The target is an anti-sigma factor antagonist from Streptosporangiales.

Target sequence: MDVLEMTRHRHGESIVVSLAGEVDVDNASKVRKCLDEAAESPGSRLVVDLSNLTFIDTTGLGVLVRLLASLRERDGTMSLVAPDGQVLRRLRRTNLAPLFPIFDTLSQALD

Starting antibody Fv, numbered sequentially along each chain: VH: QITLKESGPTLVKPTQTLTLTCTVSGFFRVLQQDHWIRQPPGKALEWLGVINYFGIPGYNAAFMSRLTITKDNSKNQVVLTMNNMDPVDTATYYCARSEGDEVSLDYWGQGTLVTVSS VL: DIQMTQSPSSLSASVGDRVTITCKASQDIYDELAWYQQKPGKAPKLLIYDASKRATGVPDRFSGSGYGTDFTFTISSLQPEDIATYFCQQDDEFPITFGQGTKLEIK

All structures and effects of edits described here come from a structure prediction model, and none has been measured.

## Variant 1: heavy 31 and 103

According to the structural model, heavy L31I with heavy V103F decreases binding. In the starting design, heavy Leu31 in CDR-H1 rests against target Thr58, Leu61 and Leu96, while heavy Val103 in CDR-H3 meets target Arg93. Both edits keep the side chain hydrophobic but change its shape. The variant cannot be placed reliably on the target, so the cause is unclear, and the starting design remains the current lead.

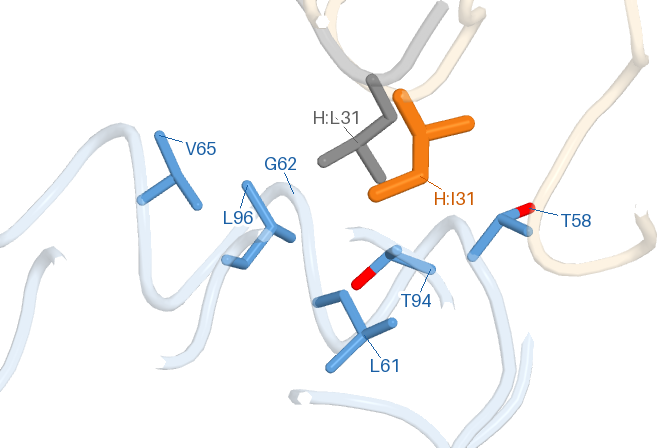
Heavy L31I near target Thr58, Leu61 and Leu96, with the old side chain gray, the new one orange and target residues blue. In every panel, a dashed line is a polar contact in that particular model; the description keeps to bonds found in a majority of the models.

## Variant 2: heavy 52 and 100, light 30

Heavy N52I, heavy G100Y and light Y30D, spread over three loops, are predicted to weaken binding. Heavy Asn52 hydrogen-bonds to the backbone of target Asn95, which an isoleucine side chain cannot do. Heavy Gly100 only grazes target Thr58 and Thr94, as light Tyr30 does target Arg89. Without a dependable structure, the missing bond is just one possible explanation.

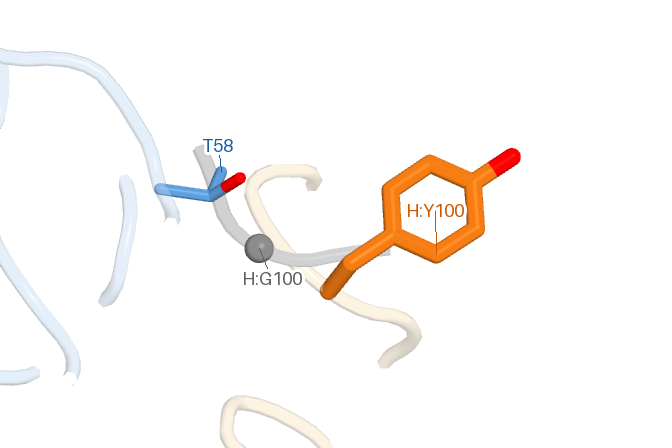
Heavy G100Y beside target Thr58.

## Variant 3: heavy 33 and 57

Relative to the current lead, heavy Q33Y with heavy P57S weakens the modelled association. Heavy Gln33 hydrogen-bonds to the backbone of target Arg93 and lies against target Thr94, whereas heavy Pro57 hardly reaches target Asn95. A rigid tyrosine may be unable to reproduce the glutamine's bond, though the new geometry is uncertain.

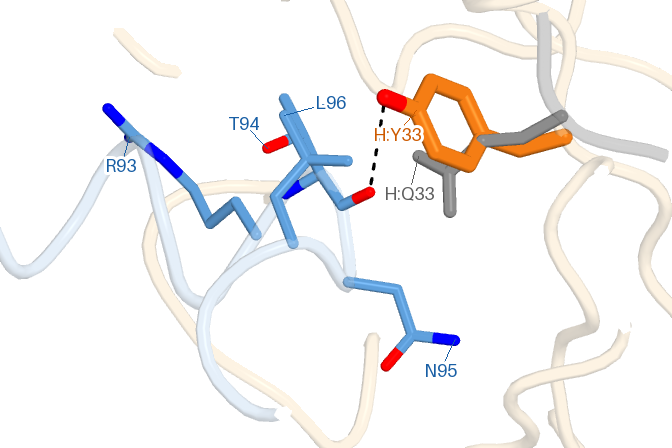
Heavy Q33Y with target Arg93 through Leu96.

## Variant 4: heavy 54, 56 and 58

The model predicts that heavy F54H, I56L and G58L, all in CDR-H2, decrease binding. In the current lead, heavy Phe54 and Ile56 cover a hydrophobic patch formed by target Val65, Leu96, Pro98 and Leu99, and heavy Gly58 skims target Asn95. A more polar histidine plausibly suits that patch less well, but no trustworthy pose emerges to support this.

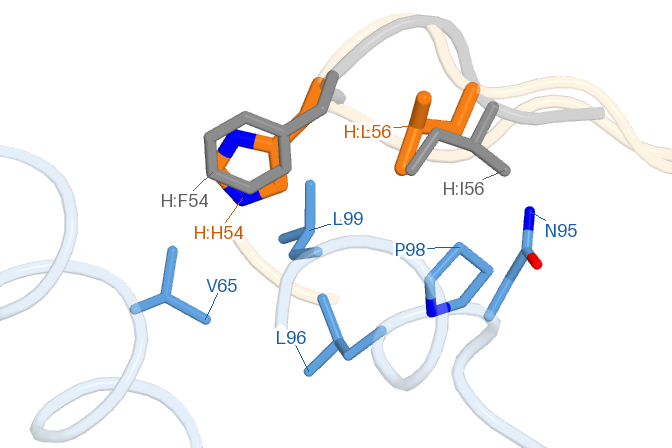
Heavy I56L and F54H near target Val65, Leu96, Pro98 and Leu99.

## Variant 5: heavy 33 and 52

Two polar swaps, heavy Q33T and N52Q, are expected to weaken binding. The original residues both hydrogen-bond to the target backbone, at Arg93 and Asn95 respectively. Such bonds need the proper distance and angle, so shortening one side chain and lengthening the other could spoil them. The new contacts are unresolved.

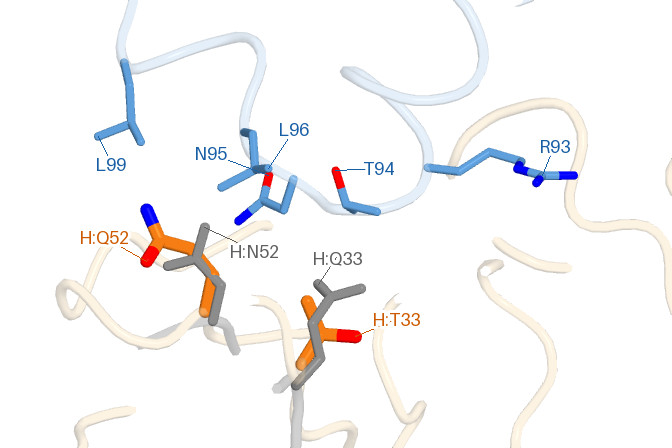
Heavy Q33T and N52Q alongside target Arg93, Thr94 and Asn95.

## Variant 6: heavy 101 and 103

Compared with the current lead, heavy D101Q with heavy V103W loosens the predicted association. Heavy Asp101 forms a salt bridge with target Arg90 and touches target Thr58. Glutamine gives up that charge, while tryptophan adds considerable bulk where heavy Val103 meets target Arg93. Either could be costly, and the model offers no firm arrangement to separate them.

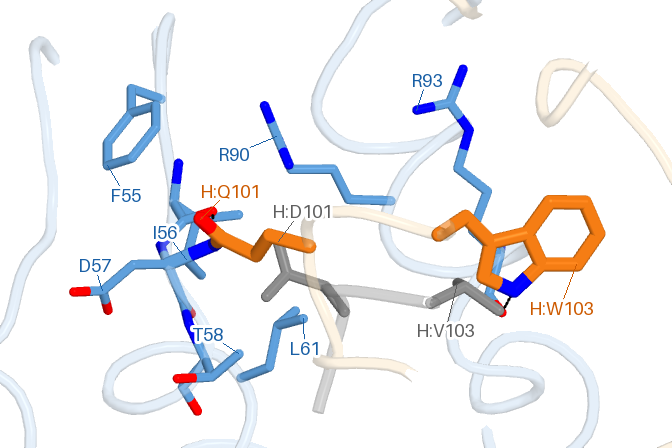
Heavy D101Q and V103W near target Asp57, Thr58, Arg90 and Arg93.

## Variant 7: heavy 52, 54 and 58

In the model, heavy N52L, F54Y and G58L reduce binding. Leucine cannot supply the side-chain bond from heavy Asn52 to target Asn95, and tyrosine brings a hydroxyl toward the hydrophobic patch under heavy Phe54. Replacing heavy Gly58 may also restrict the loop. These are inferences from the current lead, since the variant's placement is unreliable.

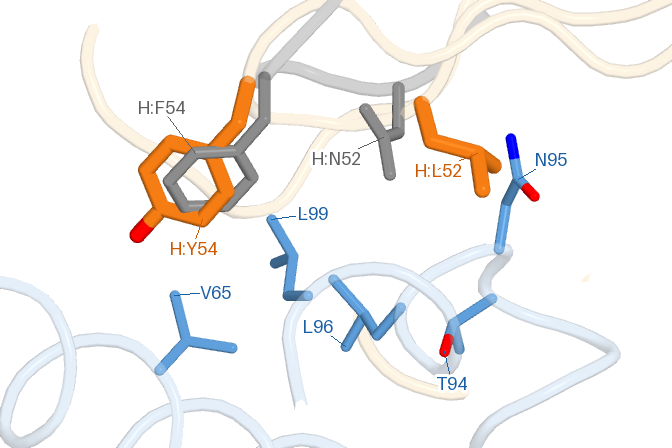
Heavy F54Y and N52L, laid onto the earlier design's pose, near target Val65, Asn95, Leu96 and Leu99.

## Variant 8: heavy 33, light 94

One edit in each chain, heavy Q33L and light F94Y, lowers predicted binding. Both original residues contact target Arg93, the glutamine by a hydrogen bond and the phenylalanine by packing. No convincing complex is obtained. All three replacements of heavy Gln33 have now accompanied a decline, which suggests that it matters, though none was made alone.

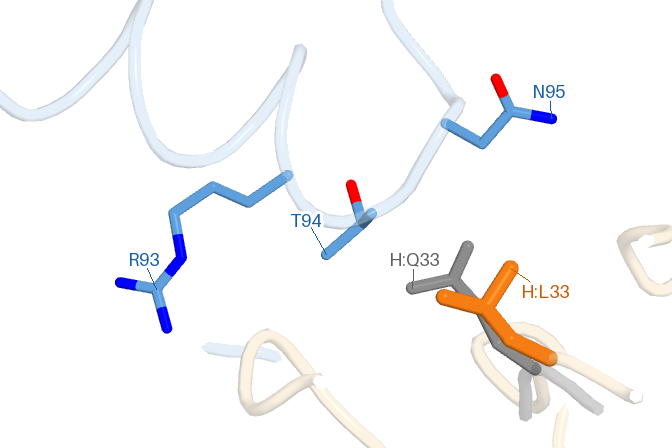
Heavy Q33L facing target Arg93, Thr94 and Asn95.

## Variant 9: heavy 31, 56 and 57

Relative to the current lead, heavy L31I, I56V and P57I leave the computed association about the same. Heavy Ile31 keeps target Thr58 and Leu61 and trades target Leu96 for Thr94. Heavy Val56 still covers target Pro98 and Leu99, but packing replaces the backbone bond to target Asn95, which heavy Ile57 only brushes. Similar contacts seem to give a similar result, and the starting design stays.

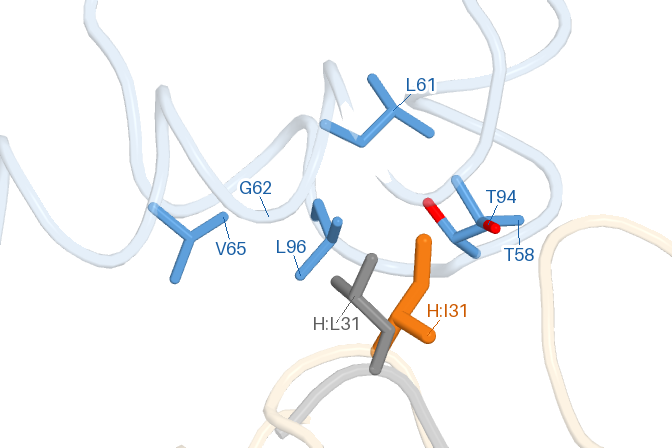
Heavy L31I among target Thr58, Leu61, Thr94 and Leu96.

## Variant 10: heavy 58, light 32 and 96

According to the structural model, heavy G58Q with light E32D and I96R increases binding. Heavy Gln58 hydrogen-bonds to target Asn95, which glycine scarcely reached. The shorter light Asp32 in CDR-L1 keeps the salt bridge to target Arg93 and adds one to target Arg89. Light Arg96 in CDR-L3 bonds to the backbone of target Arg93, where isoleucine had no lasting contact.

Light Asp50 also gains a salt bridge to target Arg93, although heavy Gln33 loses its bond there and heavy Phe54 slips off target Leu96. The richer polar network probably explains the gain, with no single edit isolated. This variant becomes the current lead.

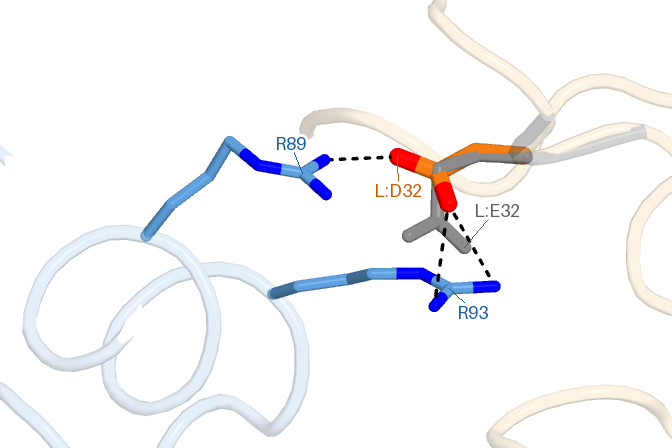
Light E32D with target Arg89 and Arg93, the old binder laid onto the new pose.

## Variant 11: heavy 31 and 102

Two isoleucine edits, heavy L31I and E102I, are predicted to strengthen binding. Heavy Ile31 exchanges target Gly62 for Thr94 while keeping target Thr58 and Leu96. Heavy position 102 makes no stable contact before or after. Elsewhere, heavy Gln33 recovers its bond to target Arg93 and heavy Gln58 settles against target Asn95, though heavy Asp101 now sits near the like charge of target Asp57. The benefit may be indirect. Both edits carry forward.

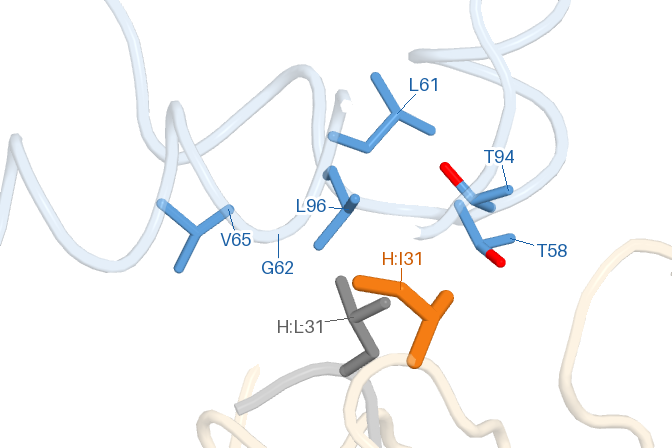
Heavy L31I beside target Thr58, Gly62, Thr94 and Leu96.

## Variant 12: heavy 57 and 103

Against the current lead, heavy P57I with heavy V103F tightens the modelled association. Where valine met only target Arg93, heavy Phe103 spreads across target Thr58, Arg90, Arg93 and Thr94. A flat ring suits threonine methyl groups and long arginine side chains, making it a likelier contributor than heavy Ile57, which just grazes target Asn95.

Both edits are kept. The current lead now includes the pair that fared worse in variant 1, so their effect appears to depend on the surrounding sequence.

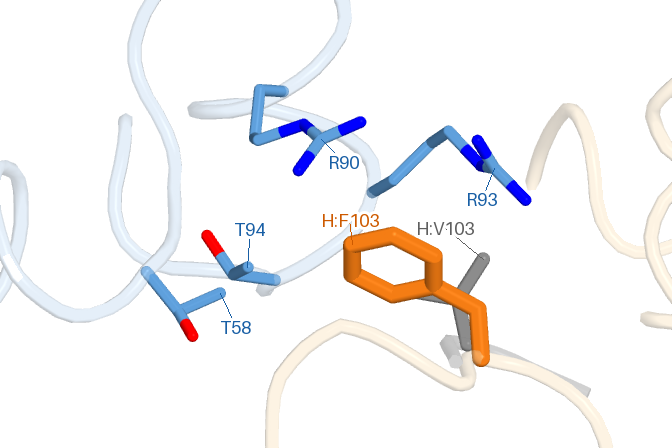
Heavy V103F among target Thr58, Arg90, Arg93 and Thr94.

## Variant 13: heavy 54, light 32 and 91

The model predicts that heavy F54N with light D32F and D91T decreases binding sharply. Heavy Asn54 retains target Leu99 but loses target Val65 and Leu96. Light Phe32 lies against target Arg89 and Arg93 without the former salt bridges, and light Thr91 replaces another bridge to target Arg93 with a hydrogen bond. Losing both hydrophobic cover and charge pairing probably outweighs the hydrogen bonds gained elsewhere.

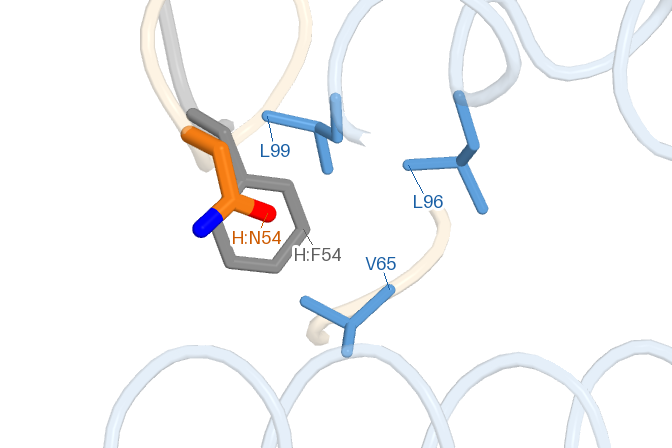
Heavy F54N opposite target Val65, Leu96 and Leu99.

## Variant 14: heavy 29 and 56

A conservative pair, heavy R29K and I56V, is computed to strengthen binding. Neither residue at heavy position 29 engages the target consistently. Heavy Val56 keeps isoleucine's backbone bond to target Asn95 and its packing against target Asn95, Pro98 and Leu99. The contacts do not explain the improvement, but both edits join the current lead.

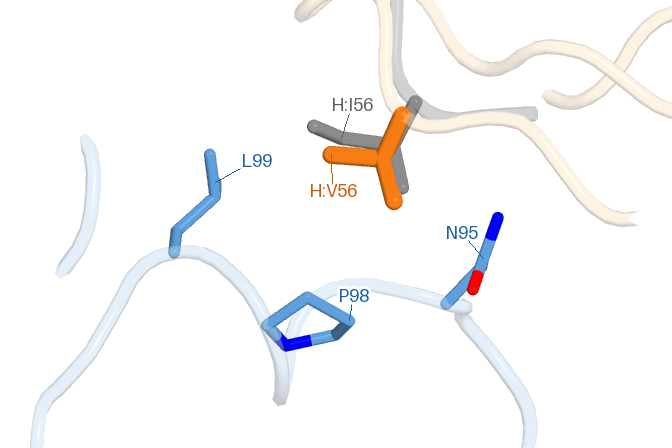
Heavy I56V next to target Asn95, Pro98 and Leu99.

## Variant 15: heavy 57, light 30 and 94

Relative to the current lead, heavy I57L with light Y30L and F94I weakens the predicted association. Light Tyr30 rests on target Arg89, which leucine hardly reaches. Light Phe94 now lies against target Asn95, and isoleucine loses that contact, while heavy Leu57 gives up a marginal touch there. The rings seem to offer reach that smaller side chains lack, although several neighboring contacts also shift.

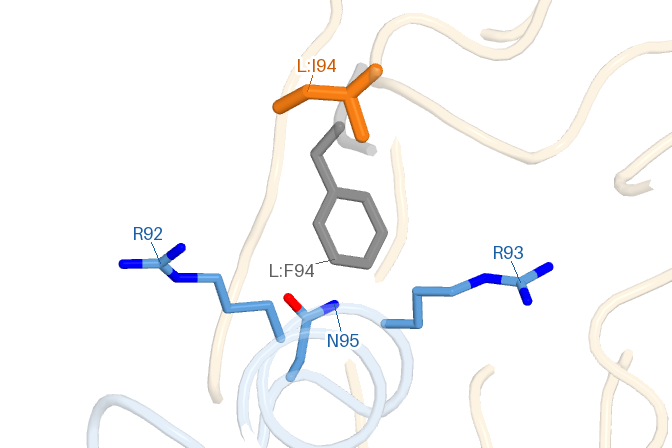
Light F94I near target Arg92, Arg93 and Asn95.

## Variant 16: light 32 and 50

In the structural model, light D32W with light D50E decreases binding. Both aspartates form salt bridges with target Arg93. Light Trp32 keeps only packing, and light Glu50 has no persistent contact despite retaining its charge. The unedited light Asp91 also loses its bonds to that arginine, suggesting that the acidic cluster depends on fit as well as charge.

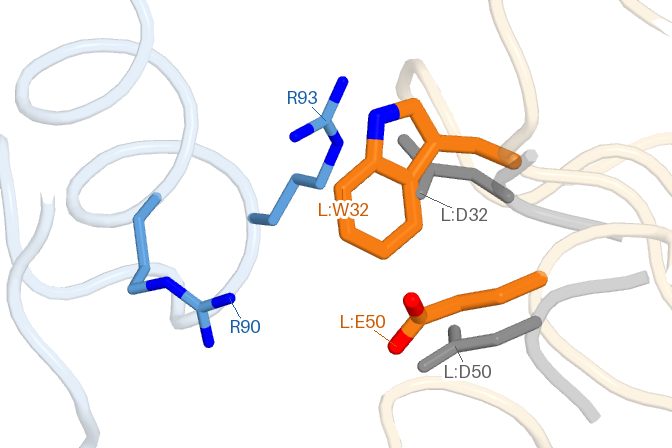
Light D32W and D50E with target Arg90 and Arg93.

## Variant 17: light 30 and 96

Light Y30D and R96P, in CDR-L1 and CDR-L3, are expected to weaken binding greatly. Light Asp30 loses tyrosine's packing against target Arg89 and forms no salt bridge in its place. Light Pro96 loses the bond to the backbone of target Arg93 and may distort its loop. Light Asp32 and Asp92 gain bridges to target Arg89, but these apparently cannot compensate.

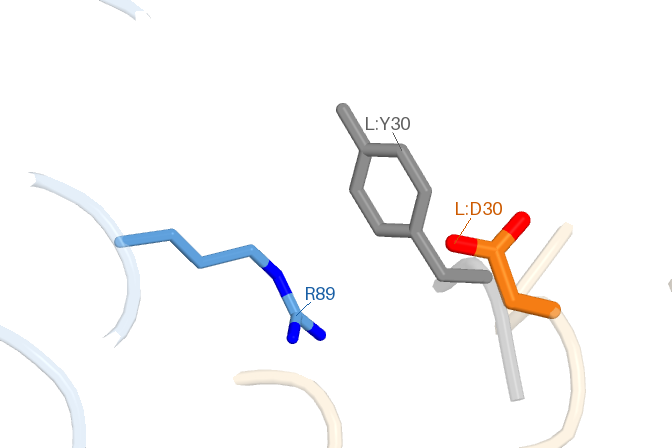
Light Y30D beside target Arg89.

## Variant 18: light 91 and 92

Compared with the current lead, light D91W with light D92S weakens the computed association. Light Asp91 holds target Arg93 through a salt bridge and a backbone hydrogen bond, whereas tryptophan merely skims it. Light Ser92 loses only a faint contact with the same arginine, so light position 91 is the likelier cause. Heavy Phe103 also loses touch with target Thr58.

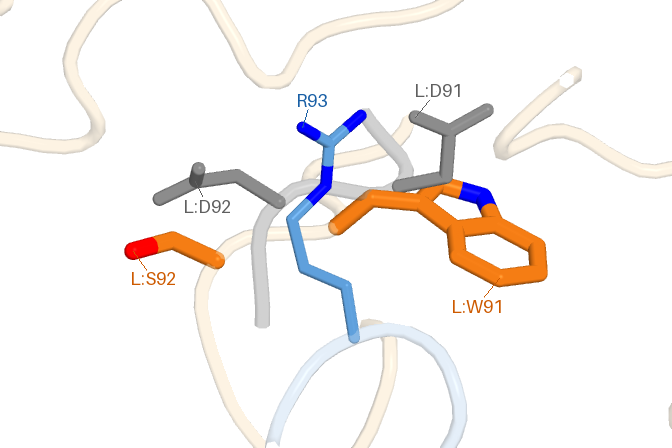
Light D91W and D92S around target Arg93.

## What the target wants

The best design is variant 14, predicted to bind far better than the start. It carries heavy R29K, L31I, I56V, P57I, G58Q, E102I and V103F, plus light E32D and I96R.

Final sequence: VH: QITLKESGPTLVKPTQTLTLTCTVSGFFKVIQQDHWIRQPPGKALEWLGVINYFGVIQYNAAFMSRLTITKDNSKNQVVLTMNNMDPVDTATYYCARSEGDIFSLDYWGQGTLVTVSS VL: DIQMTQSPSSLSASVGDRVTITCKASQDIYDDLAWYQQKPGKAPKLLIYDASKRATGVPDRFSGSGYGTDFTFTISSLQPEDIATYFCQQDDEFPRTFGQGTKLEIK

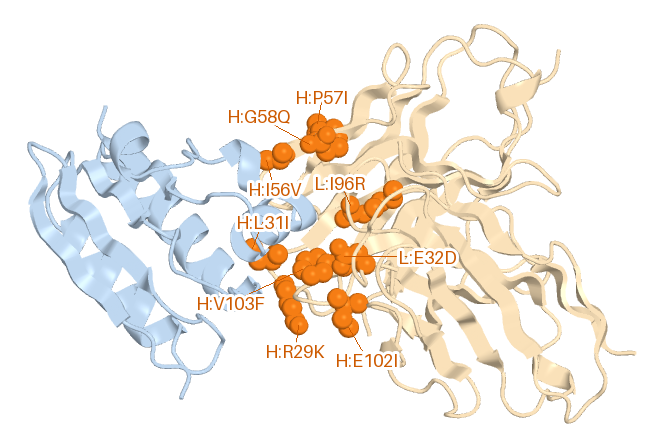
The final complex, with the target pale blue, the binder pale orange and side chains that differ from the start as orange spheres.

The predictions favor an interface centered on target Arg93. Light Asp32, Asp50 and Asp91 pair with its charge, while heavy Gln33 and light Arg96 hydrogen-bond to its backbone. Heavy Asp101 pairs with nearby target Arg90. The target's loop residue Asn95 takes hydrogen bonds from heavy Asn52, heavy Gln58 and the backbone of heavy Val56.

Around this polar core, the model prefers hydrophobic cover: heavy Phe54 and Val56 over target Val65, Leu96, Pro98 and Leu99, and the rings of light Tyr30 and Phe94 against target Arg89 and Asn95. Heavy Ile31 and Phe103 suit target Thr58 and Thr94 in the later designs, though the pair is unfavorable in the starting one.

Because every variant combines edits, individual preferences remain inferences. Overall, the predictions argue against replacing the light-chain aspartates around target Arg93 with bulky neutral residues, removing the side chains that bond to the target backbone, or trading the contacting aromatic rings for smaller or more polar groups.